# Nanobody replacements against non-heme chloroperoxidase

Target, non-heme chloroperoxidase from Actinomycetes: MDTYASDLADLVEALDLTDLAVIGHSTGGGEVVRYAAQHGVGRVTKVITAGAVPPVMIKSDSNPDGSPIEVFDGIREGVLKDRSQFYQDLSVPFYGFNRDGAKVSQGLKDDFWRQGMLAGLTAAYDCVKAFSETDFTEDLKSLDVPIFIAQGDDDQIVPIHDAALKTIELVKHGTLKVYPGAPHGIAGDYQAELDADILAFLGS

Starting nanobody, numbered sequentially like the target: QVQLVESGGGLVQPGRSLRLSCAASGYNLNYALLAWYRQAPGKQRELVASIFFSDLEFYADSVKGRFTISRDNGKNTVYLQMNSLKPEDTAVYYCNVGFNGYWGQGTQVTVSS

Predicted structure:
Amino acid sequence: MDTYASDLADLVEALDLTDLAVIGHSTGGGEVVRYAAQHGVGRVTKVITAGAVPPVMIKSDSNPDGSPIEVFDGIREGVLKDRSQFYQDLSVPFYGFNRDGAKVSQGLKDDFWRQGMLAGLTAAYDCVKAFSETDFTEDLKSLDVPIFIAQGDDDQIVPIHDAALKTIELVKHGTLKVYPGAPHGIAGDYQAELDADILAFLGS
Amino acid sequence: QVQLVESGGGLVQPGRSLRLSCAASGYNLNYALLAWYRQAPGKQRELVASIFFSDLEFYADSVKGRFTISRDNGKNTVYLQMNSLKPEDTAVYYCNVGFNGYWGQGTQVTVSS
Repeated sequence: MDTYASDLADLVEALDLTDLAVIGHSTGGGEVVRYAAQHGVGRVTKVITAGAVPPVMIKSDSNPDGSPIEVFDGIREGVLKDRSQFYQDLSVPFYGFNRDGAKVSQGLKDDFWRQGMLAGLTAAYDCVKAFSETDFTEDLKSLDVPIFIAQGDDDQIVPIHDAALKTIELVKHGTLKVYPGAPHGIAGDYQAELDADILAFLGS
Repeated sequence: QVQLVESGGGLVQPGRSLRLSCAASGYNLNYALLAWYRQAPGKQRELVASIFFSDLEFYADSVKGRFTISRDNGKNTVYLQMNSLKPEDTAVYYCNVGFNGYWGQGTQVTVSS
């Protein structure tokens, strides 16, 4: 995770960008939180997270309700065994296509799979450690800019009780939006509502 | 509302078998991330077995070769077949869906001679 945030910092410095709003979904939510907290002071003015992994996913003494490392070892095994099929299978709970009454989109499943297959195998494997084991608690506490926290309450990948509902209690200037019944992939069925909420936040 | 109801626990002698069931309602277990956990008195809850999607299974070392996780999508139910039970398997067993997202109330398993 530190490398992802440092790479973003190098890009922002090279381009001399200021007055930034940064947005991240899932693991990318961790990246933008760390960037904003550790590198973005004086440049970043707003943070947006959607279905994001902060504060922390893995079980530990400080996160007793987290998932044990064996769960993330199972993800690593799936990536090594048949990554192509693993991403096709994962797209189902990612977008909530296994919910009662869900409208299944083969296009979204294929797009999810295609994007996942663009990553190198080593990078995909190592990313599991980055999103599961990084603790963002101190990054969240240190943020001095407004943060909009969006998450569905039916998120099958990152449980809302271990994510957005904890994050809102840690940040100084948080706005929380819970999307009832929404899955991890919020932008699917909820895209228009999420877009409107983000625009409202940006104009505040 | 999502509900998970465990059943099949009980008191059994060492070496015997039990089959635990977890019936889900309000949620389709197809492609769900499914797990069984257990908690002995005075101990932390520990992962016993998990099944990812169609064919990725994990077992704790203490139960490998004795326990089998499976699911029946037609009945929307996940199972834990527990063979060759030992006194150290005594615990409340919990069904879990979605990376600790949804939990059942638990079913007691007691292995005693």

All structures and binding effects described here are predicted by computation, not measured.

## Step 1: F53Y and F99R

What happens when binder Phe53 in CDR2 becomes tyrosine and Phe99 in CDR3 becomes arginine?

Result: The pair is predicted to bind worse, and the baseline stays. Originally, Phe53 rests against target Phe86, Asp89, Leu90 and Pro93, and Phe99 against target Val71, Ile75, Ile157 and Pro159. The variant cannot be placed reliably. These largely nonpolar patches may resist a hydroxyl or a charge, but neither replacement can be blamed individually.

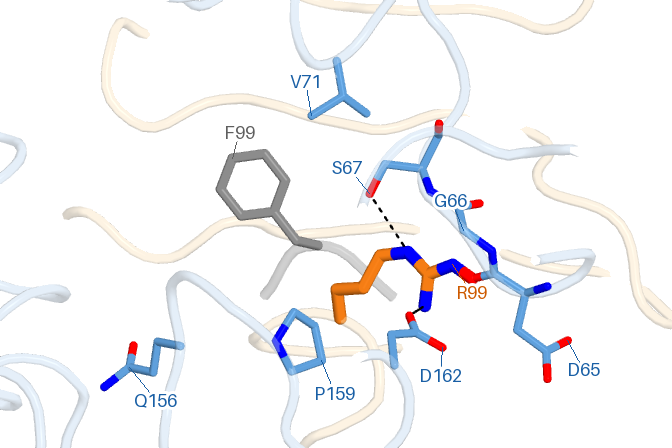
F99R near target Val71, Gln156 and Pro159, with the old side chain gray, the new one orange and target residues blue. Throughout, dashed lines are the polar contacts of just the one model drawn; the discussion ignores those that don't recur across predictions.

## Step 2: Y102G

Does removing the side chain of binder Tyr102 in CDR3 matter?

Result: Predicted binding is essentially unchanged, so the baseline stands. Tyrosine hydrogen-bonds to target Asp154, whereas glycine makes no lasting contact. That bond appears dispensable.

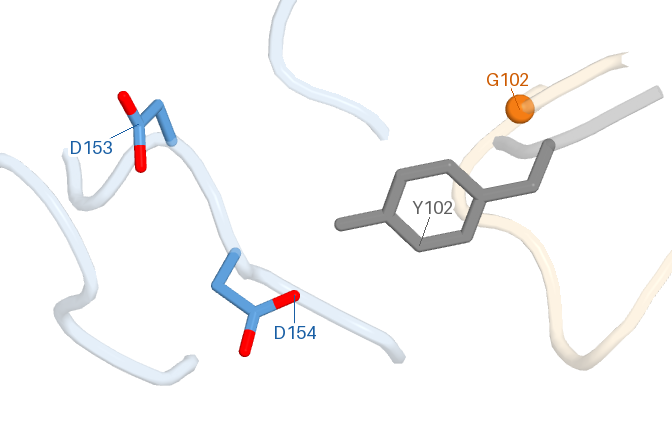
Y102G beside target Asp153 and Asp154.

## Step 3: F53M and G98S

How do methionine at binder position 53 and serine at CDR3 position 98 fare?

Result: The calculation shows no real preference, and neither is kept. Methionine retains target Asp89 and Leu90 but loses Phe86 and Pro93. Serine hydrogen-bonds to target Gln156, which glycine only grazes. Gains and losses may cancel.

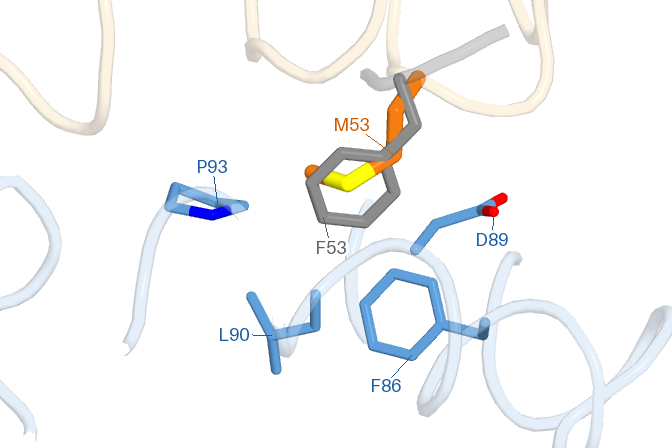
F53M with target Phe86, Asp89, Leu90 and Pro93.

## Step 4: G101R

What does arginine do in place of binder Gly101 in CDR3?

Result: The modelled interaction gets stronger, and G101R enters the baseline. Glycine merely brushes target Pro159. Arginine lies against target Pro159 and His161, hydrogen-bonds to the Asp153 backbone and forms a salt bridge with Asp154, while binder Tyr102 gives up its bond to Asp154. A long, positive side chain seems to suit this acidic loop.

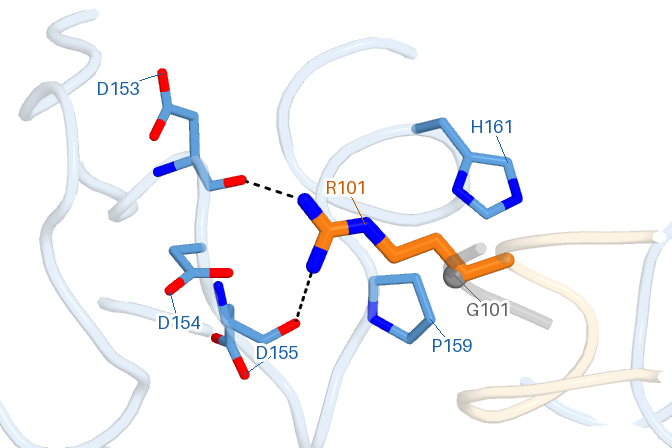
G101R among target Asp153, Asp154, Pro159 and His161.

## Step 5: A32T

What follows when binder Ala32 in CDR1 becomes threonine?

Result: The calculation disfavors it, and alanine stays. Alanine skims target Asn98, and threonine skims both Asn98 and Gln156. Elsewhere, binder Leu56 leaves target Gly78 while binder Leu33 gains target Val71. These mixed shifts do not clearly explain the decline.

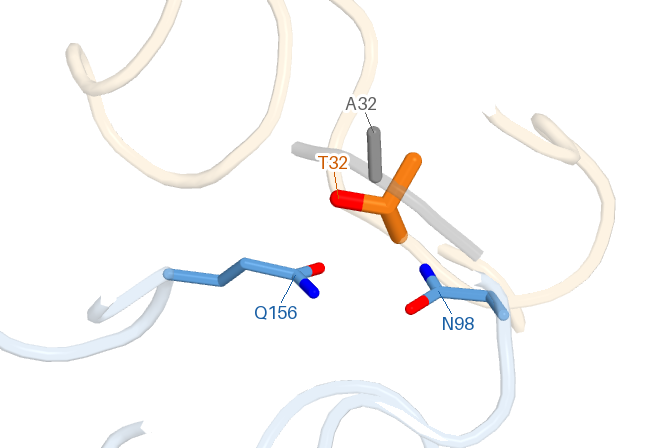
A32T near target Asn98 and Gln156.

## Step 6: N28S and E57T

What is the effect of serine at binder position 28 in CDR1 with threonine at 57 in CDR2?

Result: The design is predicted to bind about as well, and the baseline holds. Serine preserves Asn28's hydrogen bond to the target Asn98 backbone but loses the packing there and the bond to target Asp100. Neither residue at 57 steadily touches the target.

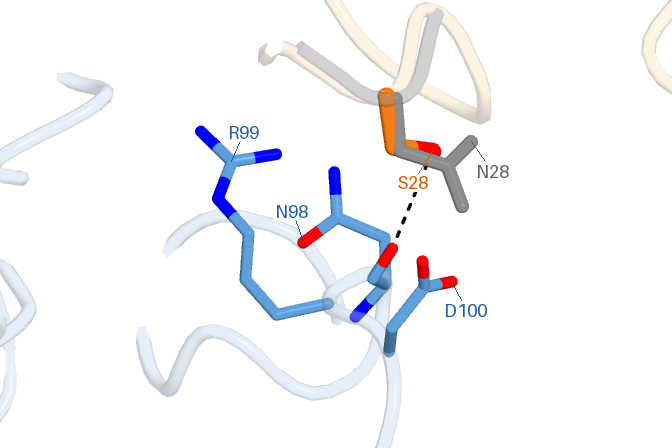
N28S beside target Asn98, Arg99 and Asp100.

## Step 7: F52H and G98L

How does the binder respond to histidine at 52 in CDR2 and leucine at 98?

Result: Predicted binding is much weaker, and both are dropped. Phe52 lies on target Val71, Gly74 and Ile75. Histidine keeps Gly74 and Ile75 but trades packing against Val71 for a hydrogen bond to its backbone. Leucine presses against target Gln156, where glycine only brushes Pro159. Either polarity on a nonpolar patch or crowding at 98 could be responsible.

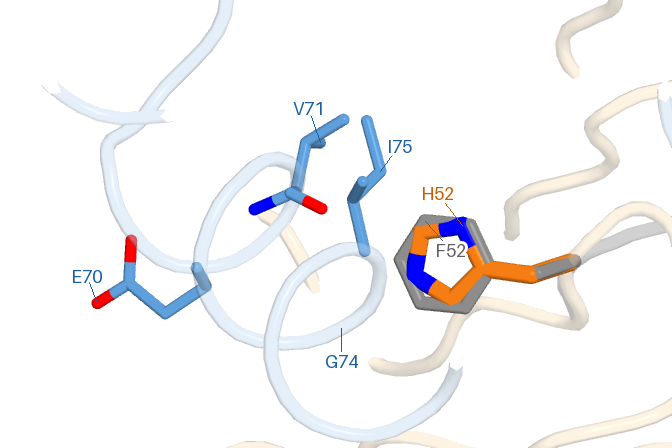
F52H against target Val71, Gly74 and Ile75.

## Step 8: L56V and F99W

What comes of valine at binder position 56 in CDR2 together with tryptophan at 99?

Result: The pair is strongly disfavored by the calculation, leaving the baseline intact. Position 56 moves from target Gly78 to Glu77. Tryptophan keeps target Ile75 and Ile157 and adds Gln156, but loses Val71, Phe72 and Pro159. Nonpolar contact shrinks, though this step cannot separate the two replacements.

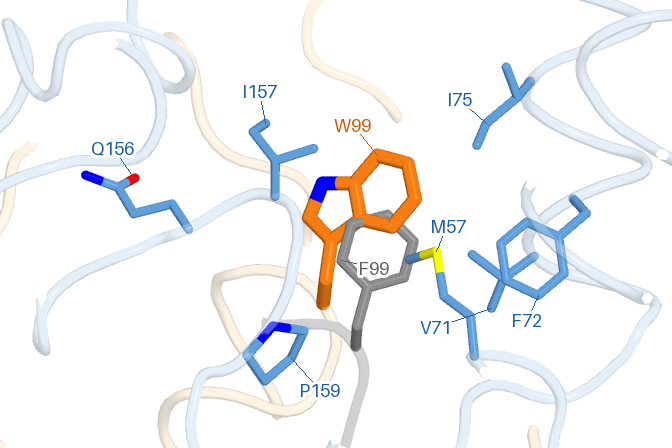
F99W among target Val71, Phe72, Ile75, Gln156, Ile157 and Pro159.

## Step 9: F53L

How does leucine compare with phenylalanine at binder position 53?

Result: Leucine is predicted to bind better and joins the baseline. It touches the same target residues: Phe86, Asp89, Leu90 and Pro93. Its smaller size may let neighbors settle closer, since binder Phe52 gains target Leu90, binder Leu33 gains target Val71, and binder Ser54 hydrogen-bonds to target Asp89. The improvement comes despite the loss of binder Arg101's salt bridge.

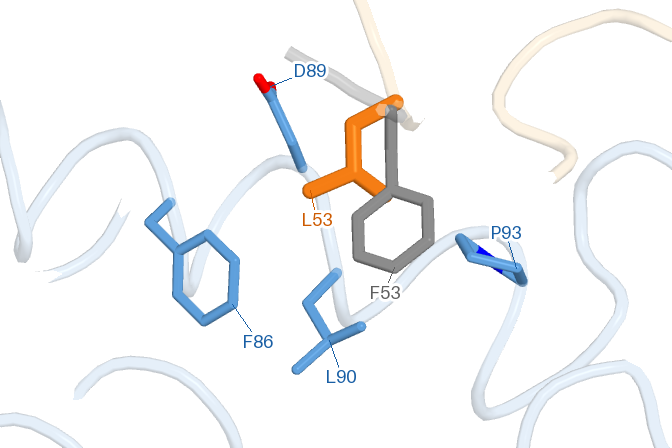
F53L with target Phe86, Asp89, Leu90 and Pro93.

## Step 10: L53N

What if binder Leu53 becomes asparagine, similar in size but polar?

Result: The modelled interaction gets much weaker, so leucine remains. Asparagine hydrogen-bonds to target Asp89 but abandons Phe86, Leu90 and Pro93. The bond apparently cannot repay the lost nonpolar contact.

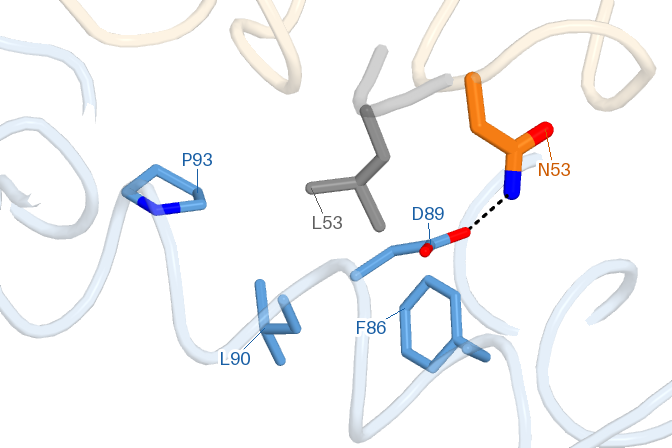
L53N near target Phe86, Asp89, Leu90 and Pro93.

## Step 11: L53R

What about positively charged arginine at the same position?

Result: It is predicted to bind far worse and is discarded. Arginine forms a salt bridge with target Asp89 but also loses leucine's contacts with Phe86, Leu90 and Pro93. Covering this patch seems to matter more than pairing with the nearby charge.

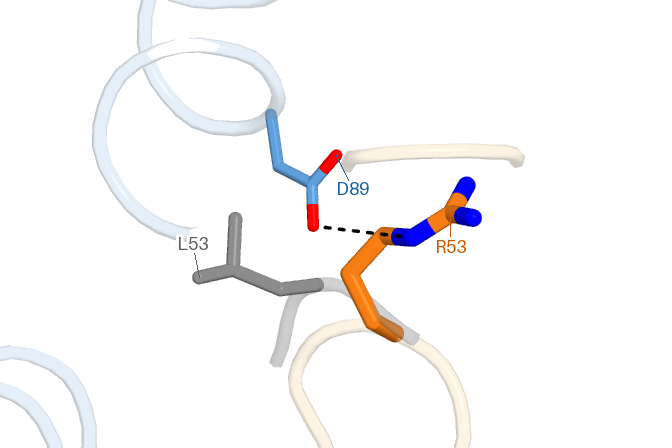
L53R beside target Asp89, with the old binder laid onto the new pose.

## Step 12: F58H and F99I

How do histidine at binder position 58 in CDR2 and isoleucine at 99 perform?

Result: Predicted binding is weaker, and the baseline is retained. Histidine keeps Phe58's contact with target Glu70 and adds Asp73. Isoleucine holds target Val71 and Pro159 and gains Ser67, but loses Ile75 and Ile157. It may underfill the site, although histidine could also contribute.

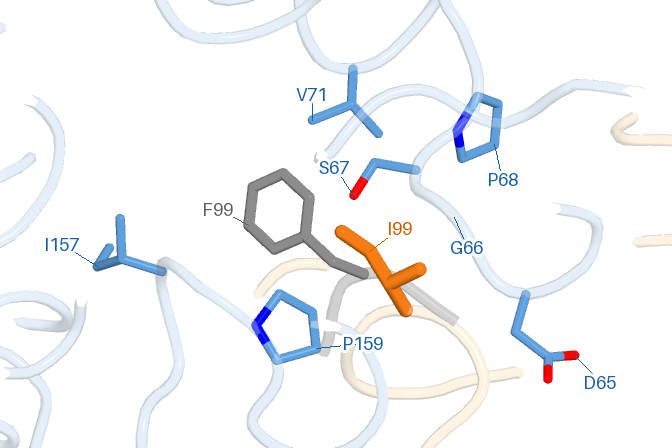
F99I among target Ser67, Val71, Ile157 and Pro159.

## Step 13: F58A and F99W

What happens with alanine at binder position 58 and tryptophan at 99?

Result: The calculation favors the pair, and both enter the baseline. Alanine, like phenylalanine, touches target Glu70. Tryptophan keeps target Val71, Ile157 and Pro159, loses Ile75, gains Ser67 and Phe72, and hydrogen-bonds to the Gln156 backbone. A large ring with a hydrogen-bond donor plausibly suits this site, but neither replacement is tested alone, and tryptophan sits differently in step 8.

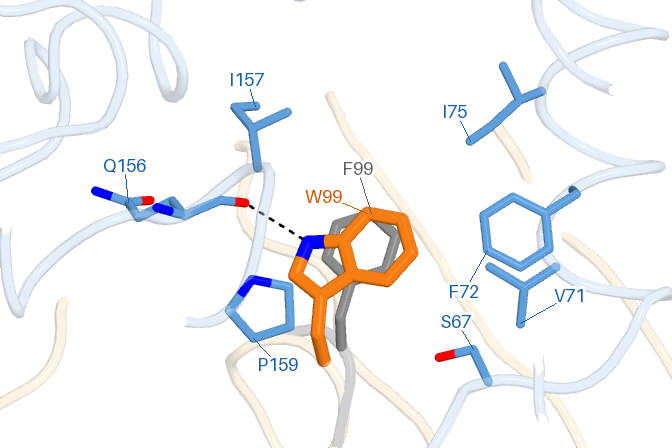
F99W with target Ser67, Val71, Phe72, Gln156, Ile157 and Pro159.

## Step 14: L56I

Does swapping binder Leu56 for its isomer, isoleucine, make a difference?

Result: The modelled interaction holds about level, and leucine stays. Isoleucine retains target Gly78 and Phe86 and adds Gly74 and Ile75, without evident benefit.

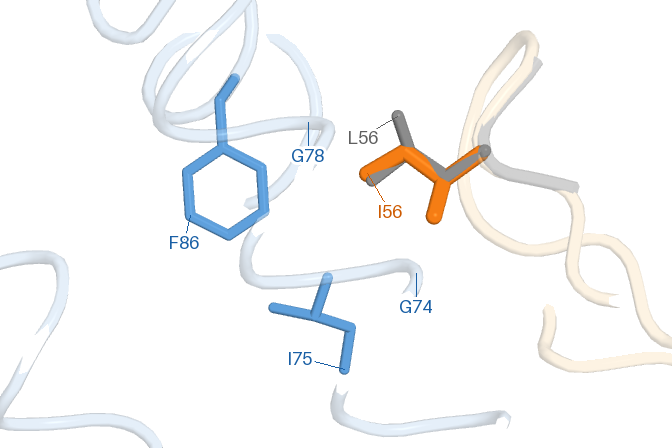
L56I against target Gly74, Ile75, Gly78 and Phe86.

## Step 15: L56V

How does valine at binder position 56 fare as a single replacement?

Result: Predicted binding is far weaker, and the baseline is unchanged. Valine touches target Gly74 and Gly78 but loses Phe86. Binder Phe52 shifts from target Leu90 to Phe86, and binder Leu53 loses target Pro93. Valine may be too short to support this cluster, which suggests that L56V could also account for the decline in step 8.

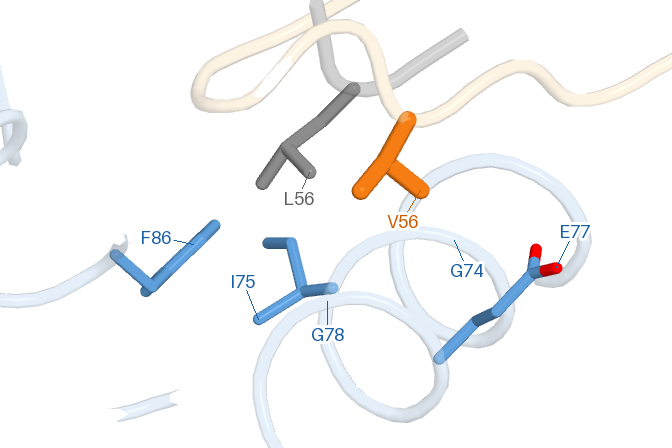
L56V near target Gly74, Gly78 and Phe86.

## The overall best design

The design from step 13 carries F53L, F58A, F99W and G101R. It is predicted to bind far better than the starting nanobody, with a confidently modelled interface.

Its sequence: QVQLVESGGGLVQPGRSLRLSCAASGYNLNYALLAWYRQAPGKQRELVASIFLSDLEAYADSVKGRFTISRDNGKNTVYLQMNSLKPEDTAVYYCNVGWNRYWGQGTQVTVSS

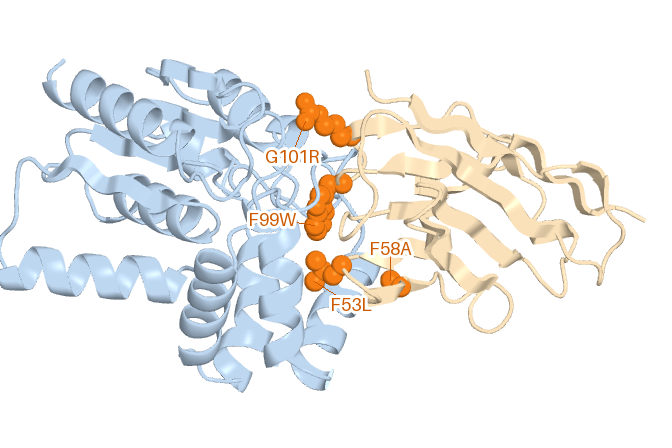
The final complex, with the target pale blue, the binder pale orange and side chains that differ from the start as orange spheres.

## What this target wants from a binder

The predictions favor nonpolar coverage of the target's helical surface around Ile75, Phe86, Leu90 and Pro93, supplied by binder positions 52, 53 and 56. They support keeping phenylalanine at 52, with leucine at 53 and leucine or isoleucine at 56.

In CDR3, they favor a large aromatic at 99 against target Val71, Ile157 and Pro159, best as tryptophan paired with Ala58. Arginine is preferred to glycine at 101, where it meets target His161 and the Asp153 backbone.

Polar contacts complete the model: binder Asn28 with target Asn98 and Asp100, binder Ser54 with target Asp89, and binder Asp55 with target Lys81. Binder positions 28, 57 and 102 appear tolerant of the replacements tried.

The calculations advise against asparagine or arginine at 53, valine at 56 and threonine at 32, and against the pairs F53Y with F99R, F52H with G98L, and F58H with F99I. Above all, they disfavor trading nonpolar coverage at 53 for a hydrogen bond or salt bridge.